Interviewer: The target is nucleoid-associated protein PITCH_A810009, from Thermodesulfobacteriota: MKGIPNMGNIMKQAQQLQARMAKVQEELSEKTVEATAGGGMVAVVANGRQEIISIRIEKEVIDPDDPEMLQDLVLAAVNDALTRAKDMMNQEMGKLTKGMNIPGLSGLF

The starting design is a 79-residue minibinder: STPEEQAIRAQLLKNRREEQAFIRKLKRGAAQAARETKQARADGDVKLVFKTEMGAIFNQIIVIVIKNYLAEVEAMLAQ

Predicted structure:
């Protein structure tokens, strides 16, 4: 039937994309990002699955009389690391969609 | 219009109904997945949060594919 649109090719490409996404999902656990706060006094590492891998705190920022400063720095570094991890995931997913002939897909990421 | 043209339009209308129903099913599944992600986050289950979020991305891709198909169907029906 020459007048009926066919999803076959686009759906096949979507299935191929699913397989590639599964591979990137596995690779994301091995990629890391780092964020700092307080000029490097707190450093946080996260992976592409948005898991916190490590936190480093310099002794100079550990002050029993001012715990709120440390709390603020850790919060800032953790949130920044998680944002960077999400951005890395979106960038990797965006690479997968760039060469595909599916209109609107590039806007997903 | 010819009988052939009417048969094509009937099939396009049928396909539109079926794919619209499929999108509704996908949206219901996405709503359920969102509840699962919310619960996983509350439980501190980071691996499950990530898994369900990746599944949601795939679901969105399928919706985009179906919407592209429906756009072609609508263009043909407008002729």
């Amino acid at each position: 039937m020459k007048g009926i649109p066919n999803m076959g090719n686009i759906m096949k490409q979507a299935q191929q994309l699913q397989a590639r996404m599964a591979k990137v999902q596995e690779e994301l656990s091995e990629k890391t990002v780092e964020a700092t706060a307080g000029g490097g006094m707190v450093a946080v590492v996260a992976n592409g699955r948005q898991e916190i891998i490590s936190i480093r705190i310099e002794k100079e920022v550990i002050d029993p009389d001012d715990p709120e400063m440390l709390q603020d720095l850790v919060l800032a570094a953790v949130n920044d690391a998680l944002t960077r991890a999400k951005d890395m995931m979106n960038q990797e997913m965006g690479k997968l969609t760039k060469g595909m002939n599916i209109p609107g897909l590039s806007g997903l990421f | 219009s010819t009988p052939e043209e009417q048969a094509i339009r009937a099939q396009l209308l049928k396909n539109r109904r079926e794919e619209q129903a499929f999108i509704r099913k996908l949206k219901r599944g996405a709503a359920q997945a969102a509840r699962e992600t919310k619960q996983a986050r509350a439980d501190g289950d980071v691996k499950l949060v990530f898994k369900t979020e990746m599944g949601a991305i795939f679901n969105q891709i399928i919706v985009i594919v179906i919407k592209n198909y429906l756009a072609e169907v609508e263009a043909m029906l407008a002729q």

Where do they meet?

Designer: The binder's second helix lies along a largely hydrophobic target surface that includes L17, M21, M89, M93 and the loop around L105. Both binder helices meet the target's N-terminal stretch, around I4, P5 and M7. All structures and binding effects here are computed, not measured. Each variant builds on the working design, the best so far, and replaces it only if predicted to bind better.

Interviewer: I64, in helix 2, rests against target G104 and L105. Is the I64P variant a poorer binder than the start?

Designer: Yes, it is predicted to be poorer. No reliable bound structure emerges. Proline lacks a backbone amide hydrogen and probably disrupts the helix.

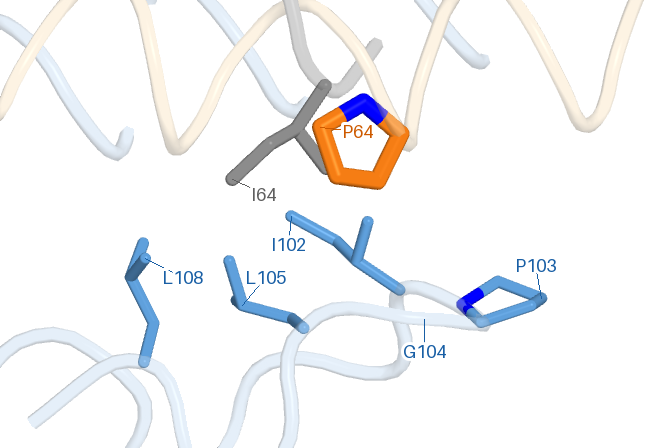
I64P near target I102, P103, G104, L105 and L108, with the old side chain gray, the new one orange and target residues blue. Only one of the repeated predictions is pictured each time, with dashes for its possible hydrogen bonds; the text follows the consensus of the predictions, so the two can differ.

Interviewer: In helix 2, K51 has no consistent partner and V73 grazes target P5. How would binding shift with K51R/V73R?

Designer: It is not expected to shift, so neither is kept. R51 still finds no lasting partner, and R73 only brushes target I4. Binder F58 and I62 gain contact with target A14 while I8 and Q11 lose target I4, perhaps an even trade.

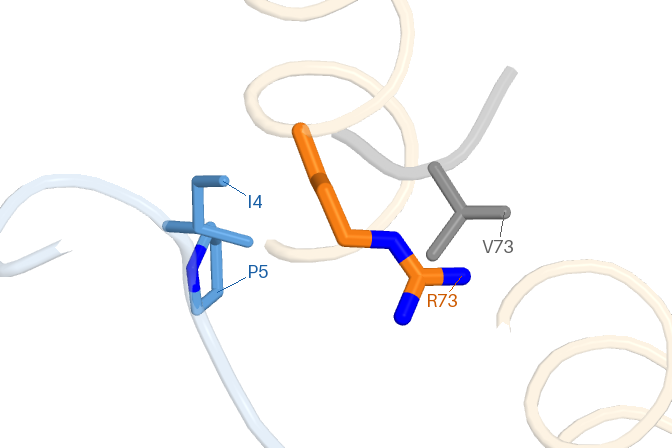
V73R near target I4 and P5, with the old binder superimposed on the new pose.

Interviewer: E19, in helix 1, lies against target M7. What's the effect of E19M?

Designer: Positive, by a large predicted margin, and it enters the working design. M19 still meets target M7, now joined by binder N15. The likely benefit is replacing a charge, which is costly to bury, with a nonpolar chain that suits its methionine neighbor.

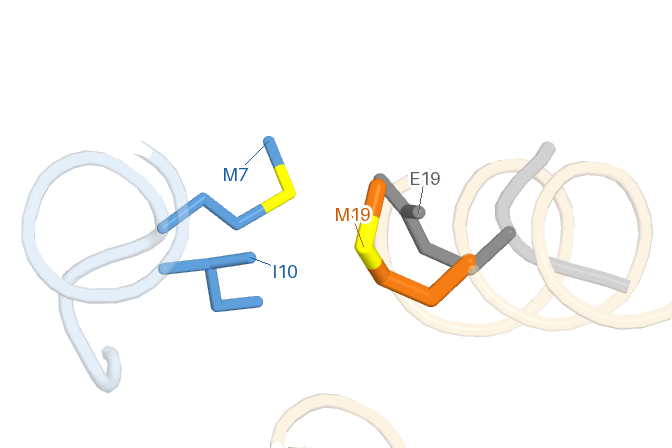
E19M beside target M7 and I10.

Interviewer: I8 in helix 1 touches target I4, and V46 in helix 2 skims target R49, Q50 and E51. How does I8E/V46I alter the interaction?

Designer: The modelled interaction is essentially unaltered. E8 keeps target I4 and I46 settles against target Q50, while binder Q60 loses target L108. Neither substitution is carried forward.

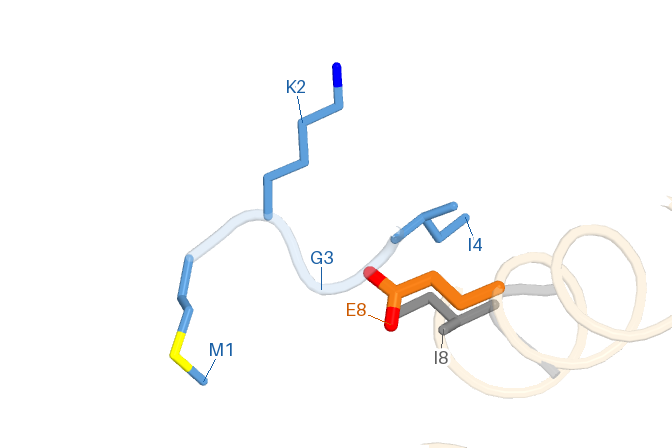
I8E beside target M1, K2, G3 and I4.

Interviewer: I66, in helix 2, sits against target I10. Does I66R make the binder bind better?

Designer: No, predicted binding is far worse, with no dependable pose to inspect. A long, charged side chain may be hard to accommodate beside I10.

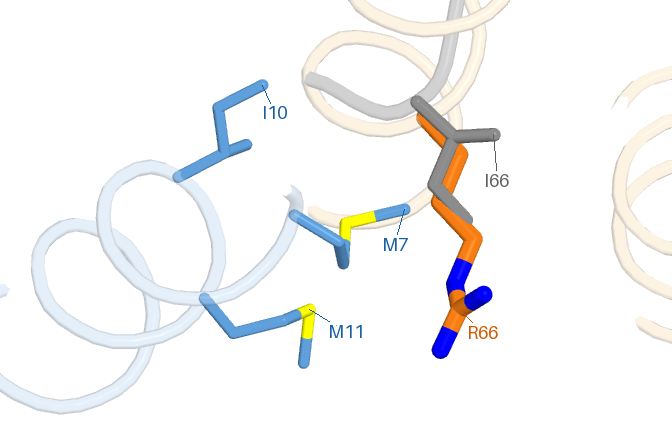
I66R with target M7, I10 and M11.

Interviewer: I62, a turn away, contacts target A14 and L17. Would you estimate that I62M strengthens, weakens or preserves binding?

Designer: Strengthens, by this prediction, so it is kept. M62 has the same partners, and its flexible, unbranched chain may fit them better. An approach between the positive charges of binder R41 and target K86 also disappears, which could contribute.

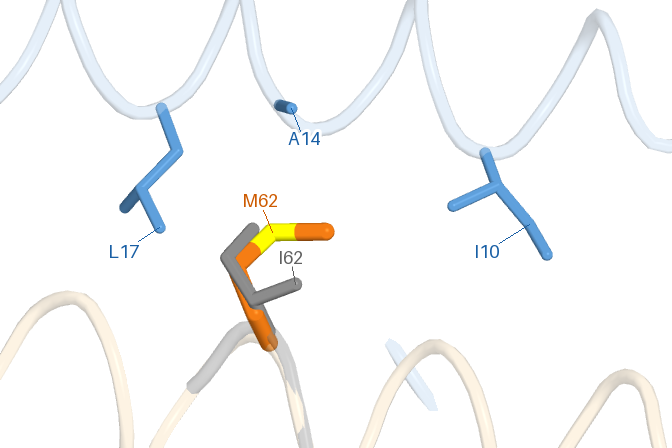
I62M with target I10, A14 and L17.

Interviewer: I66 still lies against target I10. Is the I66T variant a poorer binder than the working design?

Designer: No, it is predicted to be better, and it is carried forward. T66 keeps I10, while binder N15 moves from target M7 to N6 and hydrogen-bonds to the backbone of target P5. The smaller side chain may give that stretch room to settle.

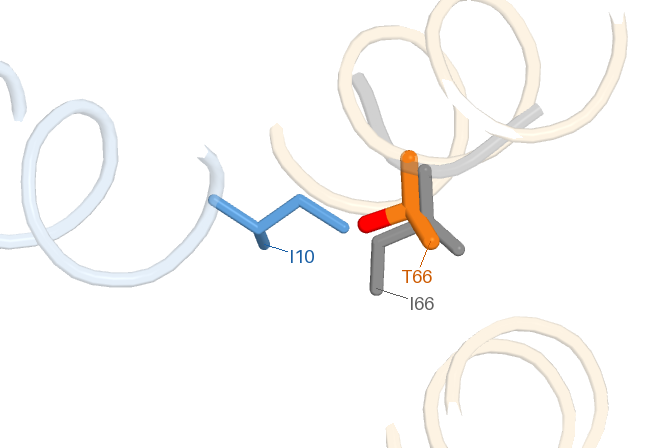
I66T beside target I10.

Interviewer: Its neighbor V65 touches target Q13 and I102. How would binding shift with V65I?

Designer: Computed binding hardly moves, so valine stays. I65 meets the same residues, and its extra carbon seems to add little.

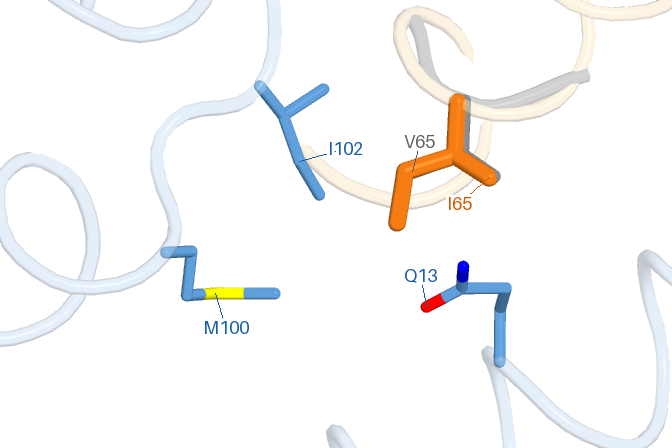
V65I with target Q13, M100 and I102.

Interviewer: I57, in helix 2, nestles against target M21, M93 and F109. What's the effect of I57S?

Designer: Neutral in the prediction, so it is set aside. S57 retains only F109. Binder I61 picks up target M100 and F109, and I64 reaches target L108, which may compensate.

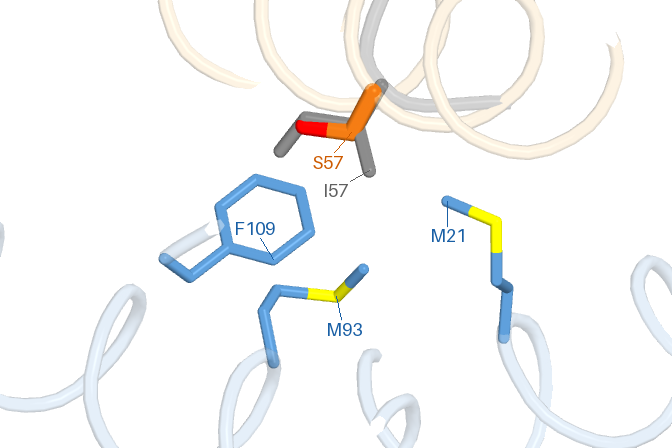
I57S with target M21, M93 and F109.

Interviewer: Y69, in helix 2, covers target P5, N9 and I10. How does Y69I alter the interaction?

Designer: It leaves the predicted strength about the same, and tyrosine stays. I69 holds N9 and I10 but loses P5, suggesting that the ring is dispensable.

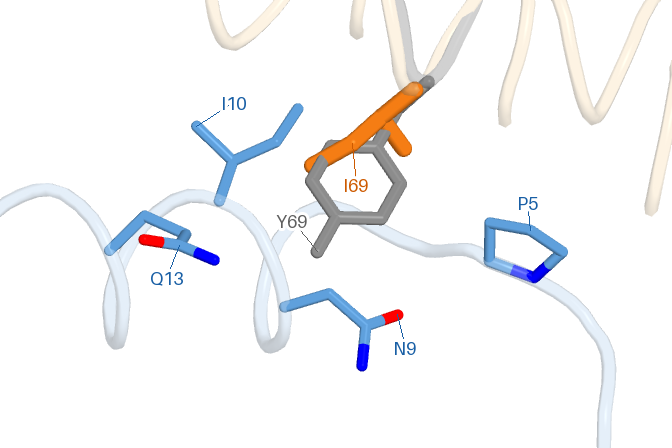
Y69I with target P5, N9, I10 and Q13.

Interviewer: L12, in helix 1, leans on target I4. Does L12Y improve binding?

Designer: No, modelled binding stays about level, so leucine remains. Y12 also meets I4, and binder Q11 regains it, without evident benefit.

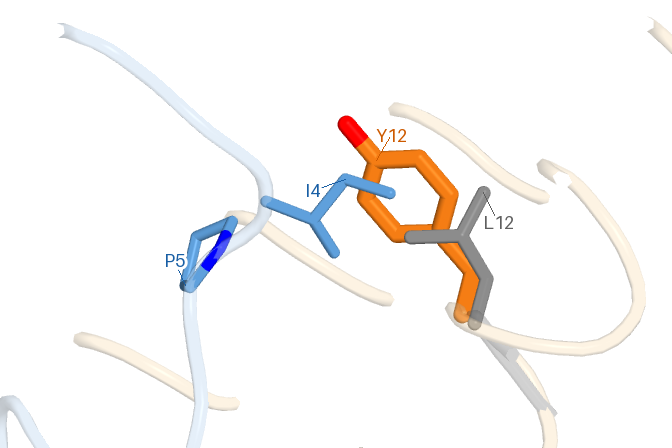
L12Y beside target I4 and P5.

Interviewer: In helix 2, V49 has no regular partner, while I57 contacts target M21, M93 and F109. What is your estimate for V49A/I57M?

Designer: It strengthens predicted binding, and both join the working design. A49 remains unengaged, and M57 exchanges target M21 for M89. Binder R41 hydrogen-bonds to target Q50, E53 meets target M89, and I61 reaches target M100. Methionine's reach may help, but neither substitution appears alone, so the credit cannot be divided.

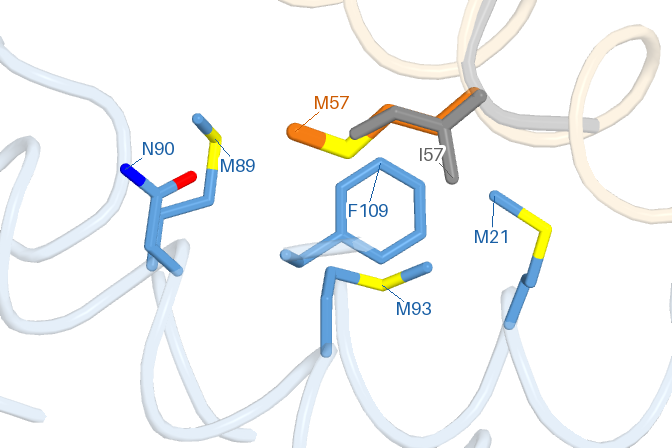
I57M with target M21, M89, N90, M93 and F109.

Interviewer: Binder Y69 now touches target P5, N9, I10 and Q13. Is the Y69H variant a poorer binder?

Designer: No, it is computed to be equivalent, and is not adopted. H69 keeps P5 and I10 and hydrogen-bonds to Q13, perhaps offsetting the loss of N9.

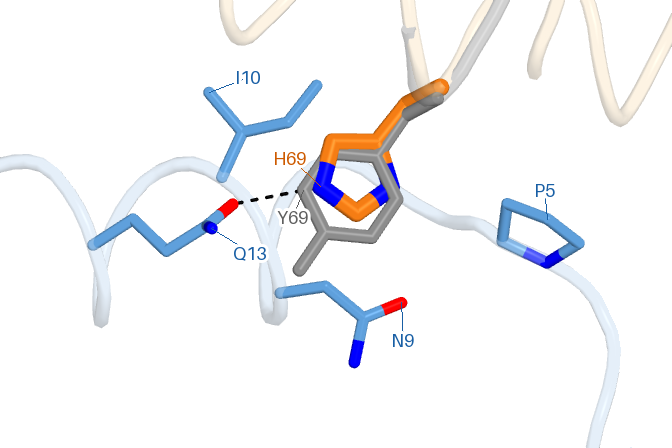
Y69H with target P5, N9, I10 and Q13.

Interviewer: Binder I8 now rests on target M1. How would binding shift with I8M?

Designer: No real shift is expected, so isoleucine stays. M8 only grazes M1, and contact with the target's very tip probably matters little.

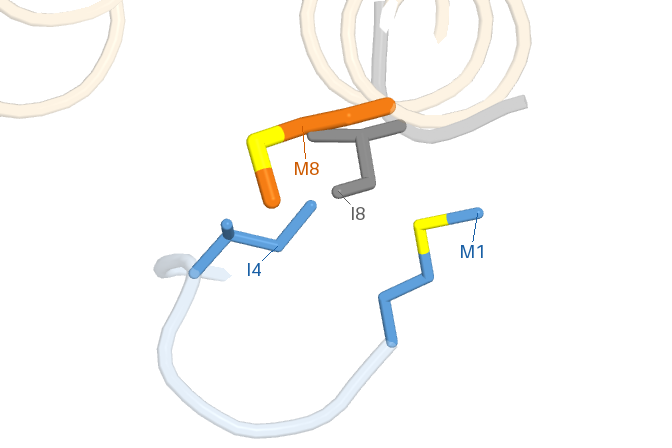
I8M beside target M1 and I4.

Interviewer: Binder T66 contacts target I10. What's the effect of T66F?

Designer: Negative, by a large predicted margin. F66 still touches I10, but binder N15 loses target N6 and its hydrogen bond to P5, and binder E18 loses target M7. The bulky ring plausibly displaces this segment.

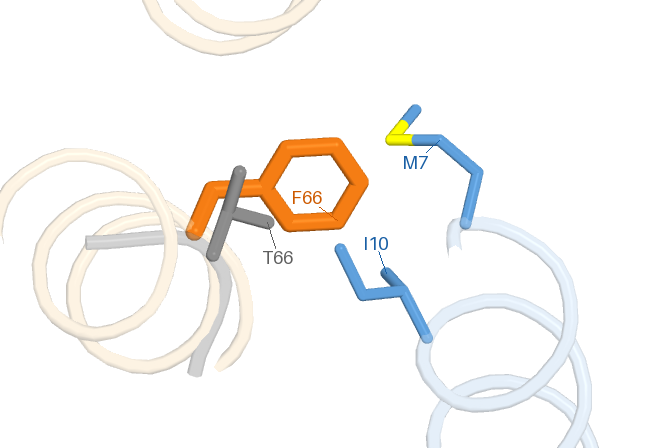
T66F beside target M7 and I10.

Interviewer: E18, in helix 1, lies against target M7. How does E18L alter the interaction?

Designer: The predicted interaction is about unchanged, so glutamate remains. L18 keeps that contact. This position may be exposed enough that removing its charge gains little.

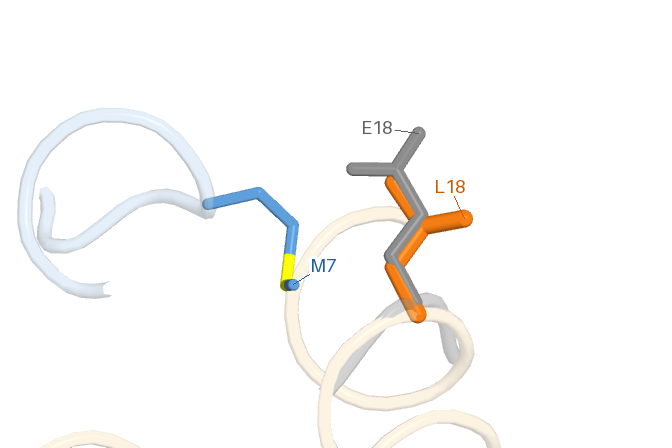
E18L beside target M7.

Interviewer: M76, near the end of helix 2, brushes target G3, I4 and P5. Does M76Y make it bind better?

Designer: No, it is predicted to bind worse. Y76 presses more fully against those residues, but binder L12 slips from target I4 to P5, and N15 loses its hydrogen bond to the target backbone. The added packing seems to cost a better arrangement nearby.

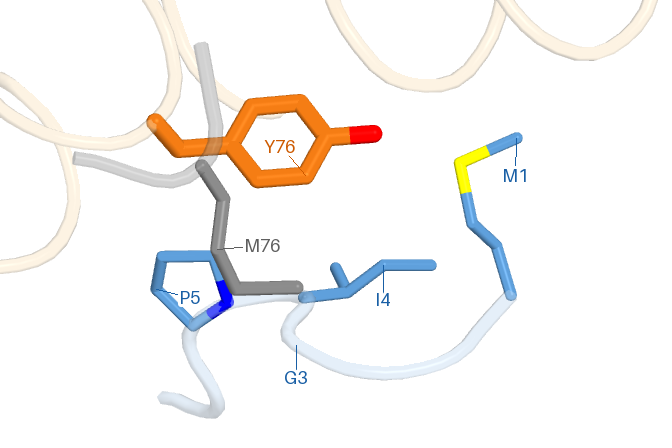
M76Y with target M1, G3, I4 and P5.

Interviewer: In helix 2, F50 sits among target Q25, L28, R49 and M89, and V65 touches target Q13. Would F50Q/V65Y strengthen, weaken or preserve binding?

Designer: Weaken it, by this prediction. The new glutamine keeps only R49, hydrogen-bonding to its backbone, while Y65 adds target M100 and I102. Binder I61 loses M100, and V46 loses target E51. Lost aromatic packing at position 50 is a plausible cause, but the tyrosine could also contribute.

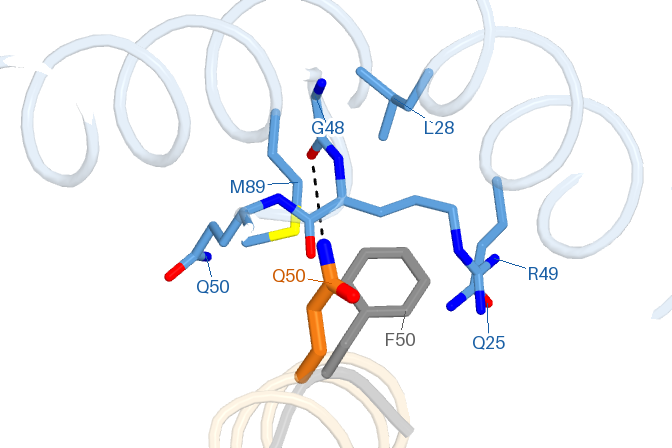
Binder F50Q with target Q25, L28, G48, R49, Q50 and M89.

Interviewer: Which design ranks best overall?

Designer: The one carrying E19M/V49A/I57M/I62M/I66T. It has a confidently modelled interface and is predicted to bind far better than the start: STPEEQAIRAQLLKNRREMQAFIRKLKRGAAQAARETKQARADGDVKLAFKTEMGAMFNQIMVIVTKNYLAEVEAMLAQ

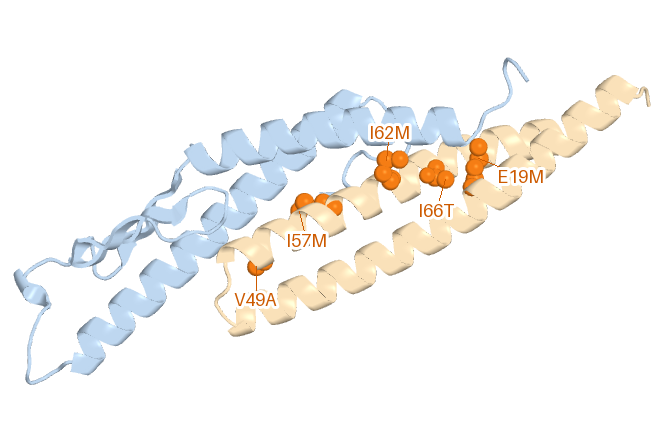
The whole final complex, with the target pale blue, the binder pale orange and side chains that differ from the start as orange spheres.

Interviewer: What does this target want from a binder?

Designer: The predictions favor a hydrophobic face on helix 2. Binder F50, M54, M57, F58, I61 and M62 cover the target's helices, and I64 meets its C-terminal loop. Methionine is preferred to isoleucine at 62, and is favored at 57 in combination with A49, although serine is tolerated there.

Near the target's N-terminus, they strongly favor nonpolar methionine over glutamate at binder position 19, which ends up against target P5, N6 and I10, with binder F22 alongside. Position 66 does best with compact threonine. Polar contacts complete the modelled interface: binder N15 and N68 hydrogen-bond to the target backbone at P5 and P103 respectively, R41 bonds to target Q50, and E53 forms a salt bridge with target K86.

The substitutions at binder positions 8, 12, 18 and 69 make little computed difference. The predictions disfavor proline at 64, large side chains at 66 whether charged or aromatic, tyrosine at 76, and the F50Q/V65Y pair. They favor side chains that fit the available space while preserving the packing and backbone hydrogen bonds around them.